# Reading the interface between a nanobody and a Pseudomonas PAAR protein

The starting design was a nanobody (VHH) modelled against a PAAR domain-containing protein from Pseudomonas, which it touched with all three CDR loops and part of its framework.

Target sequence: MEQAAPRLYTNEVSPEFLQTLDKSHFTEQRLADFHEDALAIVNQRQAYIKAHPPVAIYRVAAEGSQTRNGGVIQQATTAREFKLDNGQQVRAAQKGDYAVYADGSKAQIVTGAGEGNSHVALVGSRLSNGDEIINTPQGGCVFIAREGVLLAEDFLPAIERVEKHQ

Starting nanobody: QVQLVESGGGLVQPGGSLRLSCAASGFFFSLYDMIWVRQAPGKGPEWIAYIPPGLTKIRDDSTKGRFTISRDNAKNTLYLQMTSLKPEDTALYYCARLNHRTFALDYRGPGTQVTVSS

This is the structural model for those sequences.
């Protein structure tokens, strides 16, 4: 009857973890098989990641993500699903999805990865009631902040106080 | 699911220019390395341009100085600006998503034909 609770992940990671984000897993034989033009592209990628090492991550929030004040994302509306370590399938959340609280009230996700990333919700996304998503049950899908590379202005923007209508 | 759909190909005279587009859907486009590949009749695929993930817009001259790759992450679209086109550039051009762990092309579009001829 009861399923094991999924592991929950945050954006807090070690420097060692950050170093793993750019590792490629292929053999010397595969490198020898690359045509000159493909090898040039491999080298170009290596130069890019050397110049712009990871400095932080932002994990994609999903069904099962919790908020600081006790909300849970129960039903999400994106088409993107994750299979968790416990076998459970969950959907990535997005701006406009709801956190649901123990008293039955709801709050809407109002920030995320921005328009260019389909407003997908992240650990760190804010809610309409001022709450914040603090974790996620999926660990592998992350946005990477890199030294010298700007994030979009609408990537987890600061929430400013709304001016009066009058 | 994952879809990549190219457009902008066609017939062009030598010395001309074309701008190819690749519309992406079904995945978080801005998280992925993207590349342009071309394949001429009777030849193997040729990797021609690469752009890294995590940027909202960039221009990158990753080919022999005539082709420029860019992306607009807000529109989920990859671009290839081609200039000074030559008959030997005639090929099927397609975009592909690069698996950064294996450097395999795990998804590609059907391609758009570029024909450079008088």
């Amino acid at each position: 009857m009861e399923q094991a609770a999924p592991r929950l992940y945050t954006n807090e990671v070690s420097p060692e973890f950050l170093q793993t984000l750019d590792k490629s897993h292929f053999t010397e034989q595969r490198l020898a098989d690359f045509h000159e033009d493909a090898l040039a592209i491999v080298n170009q990628r290596q130069a890019y990641i050397k110049a712009h090492p990871p400095v932080a991550i932002y994990r994609v929030a999903a069904e099962g993500s919790q908020t600081r004040n006790g909300g849970v994302i129960q039903q999400a509306t994106t088409a993107r699903e994750f299979k968790l370590d416990n076998g459970q399938q969950v959907r990535a959340a997005q701006k406009g999805d709801y956190a649901v609280y123990a008293d039955g009230s709801k709050a809407q996700i109002v920030t995320g990865a921005g328009e260019g990333n389909s407003h997908v919700a992240l650990v760190g996304s804010r809610l309409s009631n001022g709450d914040e998503i603090i974790n996620t049950p999926q660990g592998g899908c992350v946005f990477i902040a890199r030294e010298g590379v700007l994030l979009a202005e609408d990537f987890l923007p600061a929430i400013e106080r709304v001016e009066k209508h009058q | 699911q994952v879809q990549l759909v190219e457009s902008g190909g066609g017939l062009v005279q030598p010395g001309g220019s074309l701008r190819l587009s690749c519309a992406a859907s079904g995945f978080f486009f801005s998280l992925y390395d993207m590349i342009w590949v071309r394949q001429a009749p009777g030849k193997g695929p040729e990797w021609i341009a690469y752009i890294p993930p995590g940027l909202t817009k960039i221009r990158d001259d990753s080919t022999k100085g005539r082709f420029t790759i860019s992306r607009d992450n807000a529109k989920n679209t990859l671009y290839l600006q081609m200039t000074s086109l030559k008959p030997e550039d005639t090929a099927l051009y397609y975009c592909a998503r690069l698996n950064h762990r294996t450097f395999a092309l795990d998804y590609r579009g059907p391609g758009t034909q570029v024909t450079v001829s008088s």

Residues are numbered sequentially along each chain, not by an antibody scheme. All structures and effects were computed, and none was confirmed by experiment.

CDR1 lay against the target's strand from Cys141 to Phe143 and nearby loops, and formed a salt bridge with target Arg45. CDR2 and the framework followed the target's helical surface from Asp37 to Tyr48, while CDR3 reached the target loop around His25. Each mutant was made from the best design so far, called the parent, and compared with it.

## The helix and the His25 loop

Y50F, in CDR2, decreased predicted affinity. The parent's Tyr50 rested on target Ile41, Gln44 and Arg45, but the mutant could not be placed reliably. Only a hydroxyl had been removed, suggesting that a polar tip suited this partly polar surface, although no specific hydrogen bond accounted for the effect.

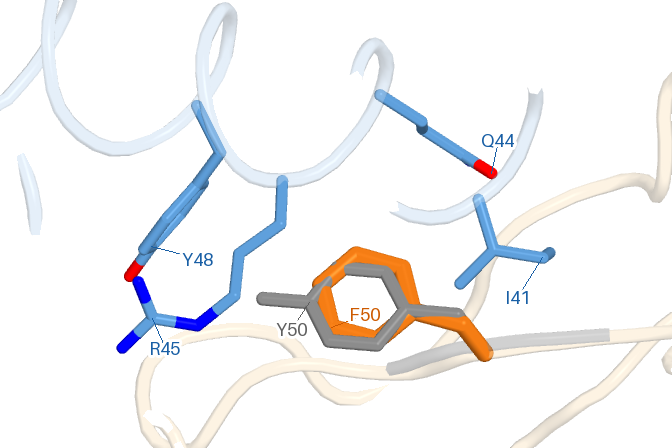
Y50F beside target Ile41, Gln44, Arg45 and Tyr48, with the old side chain gray, the new one orange and target residues blue. Only one of the repeated predictions is pictured each time, with dashes for its possible hydrogen bonds; a bond that most other predictions lack is treated as absent in the text.

The CDR3 edit R101P was expected to hurt badly. Arg101 had lain against target His25 and hydrogen-bonded to it, both backbone to backbone and through a side chain. The mutant had no dependable pose. Proline lacks an amide hydrogen and restricts the backbone, either of which could have disrupted that pairing.

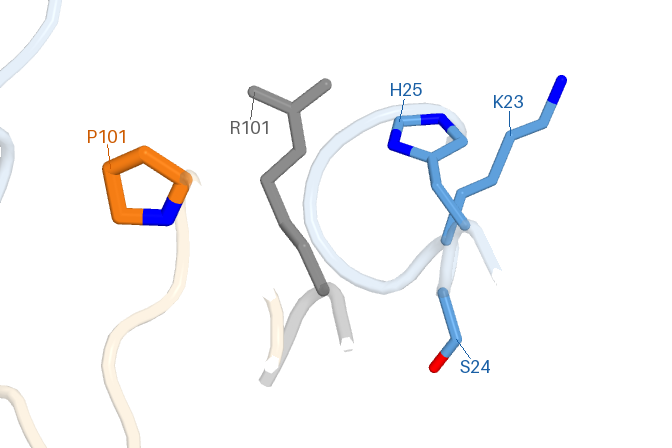
R101P laid onto the parent's pose, with target Lys23, Ser24 and His25.

With R101S, predicted affinity also fell sharply, and the binding mode was uncertain. Serine can make ordinary backbone hydrogen bonds, so proline's peculiarities were probably not the whole story. The arginine side chain itself appeared to matter beside target His25.

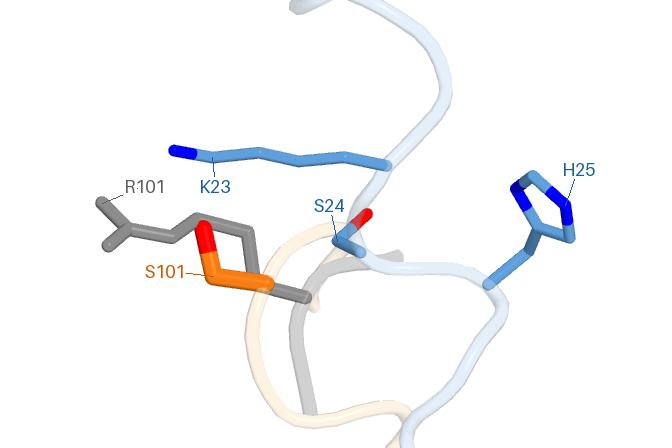
R101S near target Lys23, Ser24 and His25.

Further along CDR3, F103Q was expected to hurt. Phe103 had nestled among target Ser24, Phe26, Phe34, Val42 and Arg45, whereas no trustworthy arrangement emerged for glutamine. A polar amide was probably a poor match for this largely hydrophobic pocket.

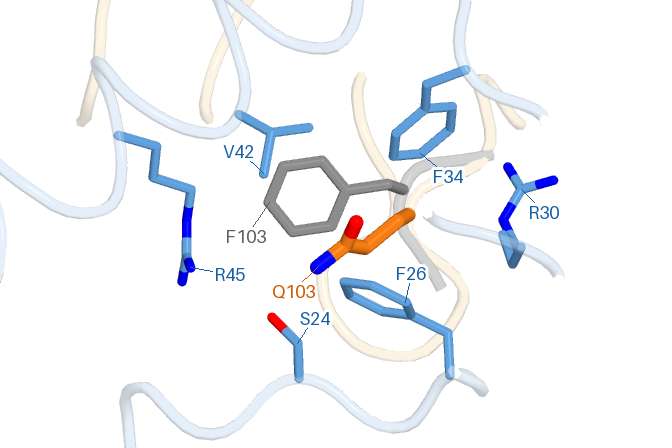
F103Q laid onto the parent's pose, among target Ser24, Phe26, Arg30, Phe34, Val42 and Arg45.

## CDR2 and the Phe34 pocket

L55Y, in CDR2, brought a large decrease in predicted affinity. Leu55 had only grazed target Tyr48, and the mutant's placement was unresolved, so the contacts did not explain the size of the loss. A rigid aromatic ring may have been hard to accommodate here.

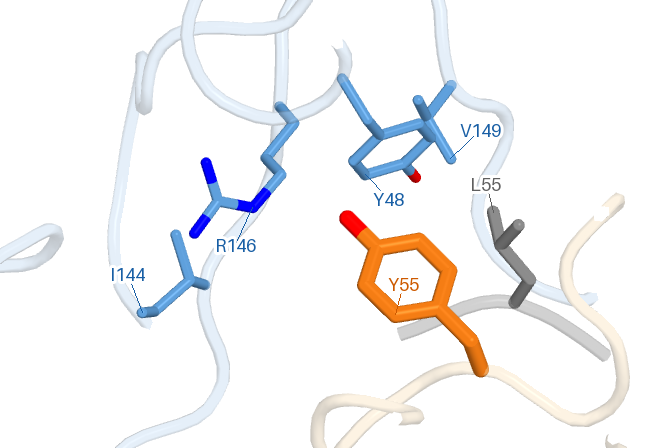
L55Y with target Tyr48, Ile144, Arg146 and Val149.

F103L increased predicted affinity, and this mutant became the parent. Leucine kept the contacts with target Phe34 and Val42 and touched Thr27, while giving up Ser24, Phe26 and Arg45. Elsewhere, binder Ile35 came against target Ile41. Taken with the glutamine result, this suggested that the pocket needed a hydrophobic occupant, and that one smaller than phenylalanine let the nanobody settle better.

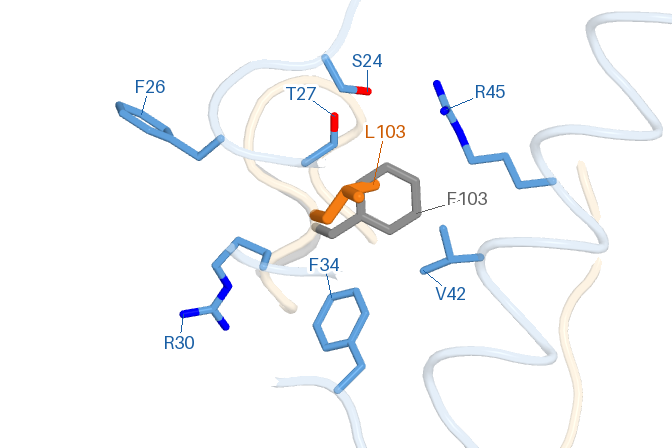
F103L among target Ser24, Phe26, Thr27, Arg30, Phe34, Val42 and Arg45.

On this new parent, Y50L was expected to hurt. Leucine still reached target Ile41 and Arg45 but not Gln44. Binder Ile35 left target Ile41, and hydrogen bonds from binder Trp47 to target Asp37 and from binder Arg101 to target His25 were lost. New contacts with target Arg45 and Arg30 apparently did not compensate, so hydrophobicity alone seemed insufficient at position 50.

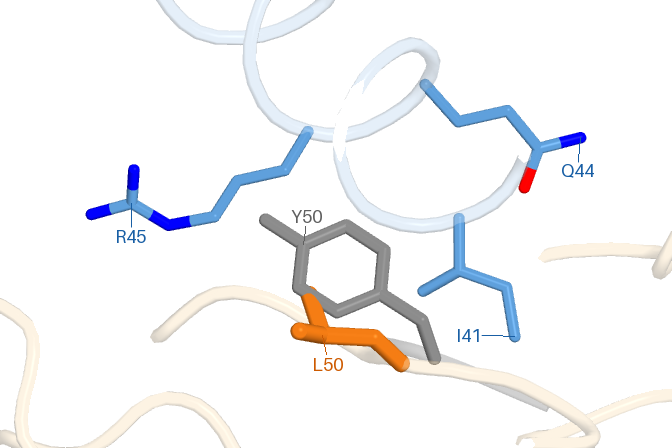
Y50L against target Ile41, Gln44 and Arg45.

## The strand and Tyr48

Predicted affinity rose with the CDR1 edit L31Q, which was carried forward alongside F103L. Leu31 had leaned on target Val142 and Phe143. Glutamine retained the Phe143 contact and hydrogen-bonded to the backbone of target Ile144, while binder Phe28 gained contacts with target Val60, Asn117 and Phe143. Even a strand of hydrophobic residues offers polar backbone groups, and engaging one may have seated CDR1 more closely.

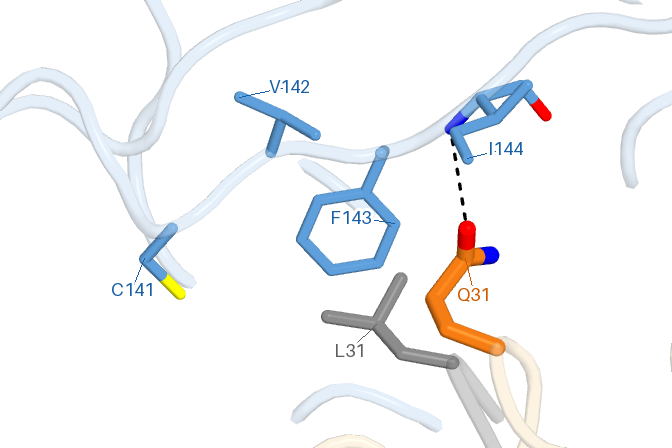
L31Q beside target Cys141, Val142, Phe143 and Ile144.

In CDR2, P52A decreased predicted affinity steeply. Alanine touched target Tyr48 as proline had, but losses appeared elsewhere: binder Phe28 left target Asn117, binder His100 left target Asp22, and framework Asn76 lost its hydrogen bond to the backbone of target Gly116. Proline's rigidity may have held a loop shape that positioned the whole nanobody.

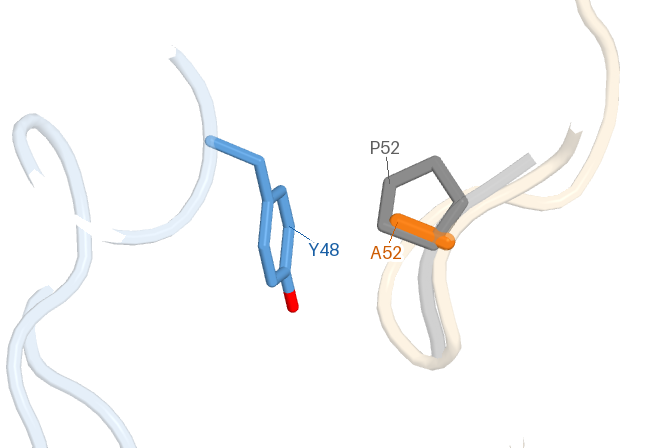
P52A next to target Tyr48.

Together, Q31I and L55W were expected to hurt greatly. In the parent, Gln31 bonded to the target strand and Leu55 now rested on target Tyr48; the double mutant yielded no reliable complex. Isoleucine cannot make glutamine's side-chain hydrogen bond, and tryptophan recalled the aromatic bulk of L55Y, but their effects could not be separated.

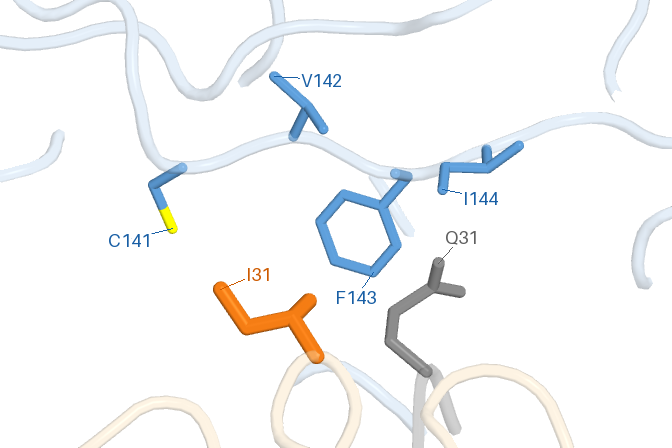
Q31I with target Cys141, Val142, Phe143 and Ile144.

## Gln44 and Arg45 on the helix

A large drop in predicted affinity followed D33K in CDR1. Asp33 had formed the salt bridge with target Arg45, and with lysine the pose became uncertain. Replacing an attraction with two neighbouring positive charges was the likely cause.

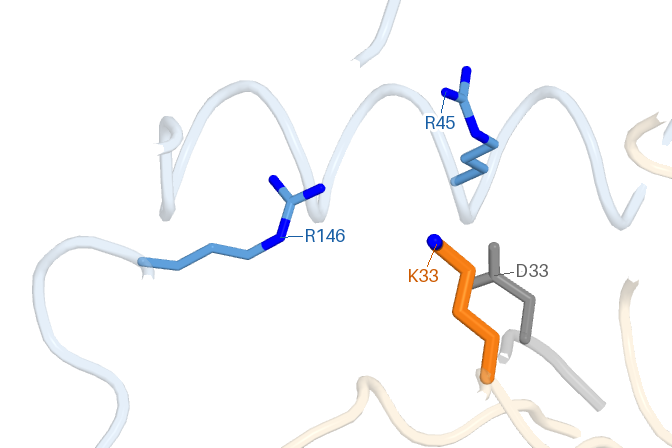
D33K near target Arg45 and Arg146.

Y50S decreased predicted affinity. Serine kept the contact with target Ile41 and formed hydrogen bonds with Gln44, but no longer reached Arg45. Binder His100 picked up target Arg45 while losing Leu21 and Asp22, and binder Thr102 lost a backbone hydrogen bond to target Arg30. Since phenylalanine, leucine and serine all fell short, tyrosine seemed to offer a useful combination of reach, packing surface and polarity.

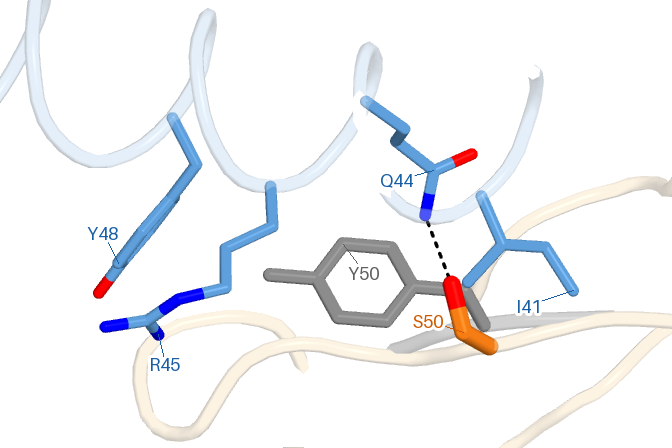
Y50S beside target Ile41, Gln44, Arg45 and Tyr48.

## Tyr48, Arg30 and the target's loops

The paired edits L55K and A104K were expected to help, and both entered the parent. Lys55 lay against target Tyr48 as leucine had, plausibly using its flexible hydrocarbon stem. In CDR3, Ala104 had scarcely reached target Arg30, whereas Lys104 packed against it despite their like charges. Binder Thr102 lost its backbone hydrogen bond to that arginine. These mixed changes did not clearly explain the gain, and neither edit could be credited alone.

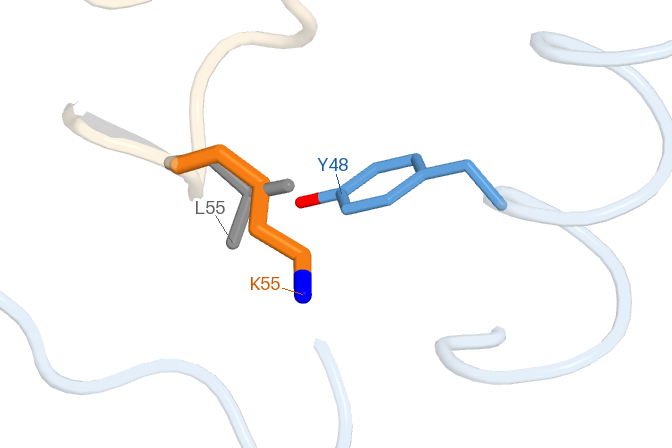
L55K next to target Tyr48.

S30I, in CDR1, sharply decreased predicted affinity. Ser30 had hydrogen-bonded to target Asn117, and the mutant could not be positioned with confidence. Isoleucine removed the hydroxyl and added branched bulk, probably a poor fit beside a polar loop residue.

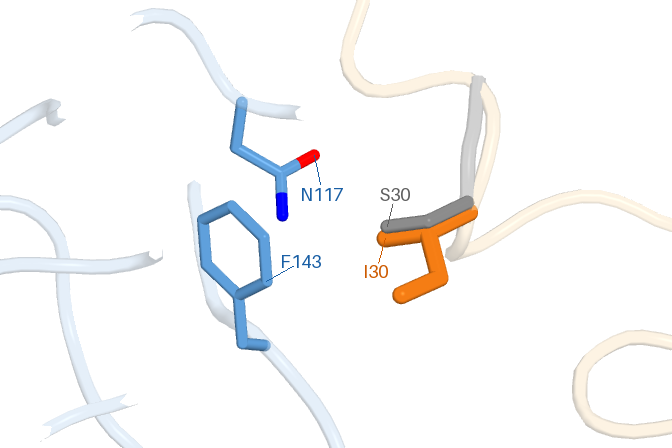
S30I laid onto the parent's pose, with target Asn117 and Phe143.

R101L was expected to hurt severely. The parent's Arg101 still packed against target His25 and paired with its backbone, while leucine gave no credible pose. As with proline and serine, the loss pointed to a need for arginine's length or its flat, charged tip.

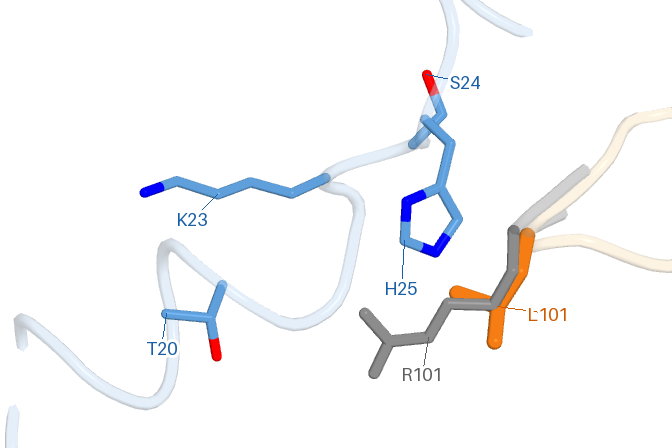
R101L near target Thr20, Lys23, Ser24 and His25.

## The whole interface

The best design carried L31Q, L55K, F103L and A104K. Its interface was modelled with confidence, and its predicted affinity was far higher than that of the starting design.

Final nanobody: QVQLVESGGGLVQPGGSLRLSCAASGFFFSQYDMIWVRQAPGKGPEWIAYIPPGKTKIRDDSTKGRFTISRDNAKNTLYLQMTSLKPEDTALYYCARLNHRTLKLDYRGPGTQVTVSS

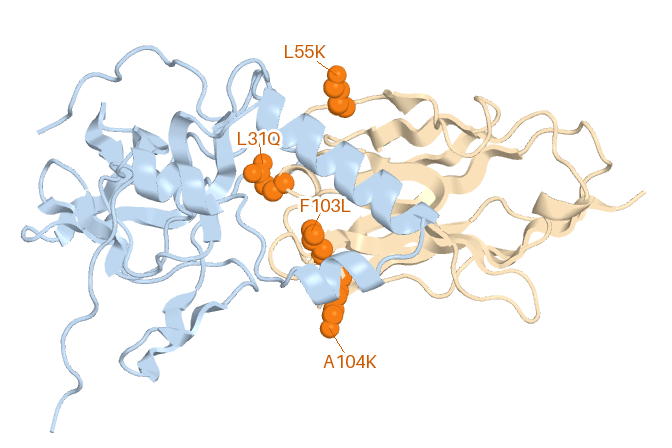
The final complex, with the target pale blue, the binder pale orange and side chains that differ from the start as orange spheres.

Along the target's helix, the predictions favored a binder with acidic Asp33 opposite target Arg45, tyrosine at 50 and proline at 52. In CDR3 they favored arginine at 101 against target His25 and a compact hydrophobic leucine at 103. In CDR1 they preferred hydrogen-bonding side chains: serine at 30 for target Asn117, and glutamine at 31 for the strand's backbone. Binder Phe28, Trp47 and His100 also contributed contacts but were never varied, and lysines at 55 and 104 were supported only as a pair.

The predictions argued against a positive charge at 33, aromatic bulk at 55, a polar amide at 103 and a branched hydrophobic residue at 30, and disfavored every replacement tried for Tyr50, Pro52 and Arg101.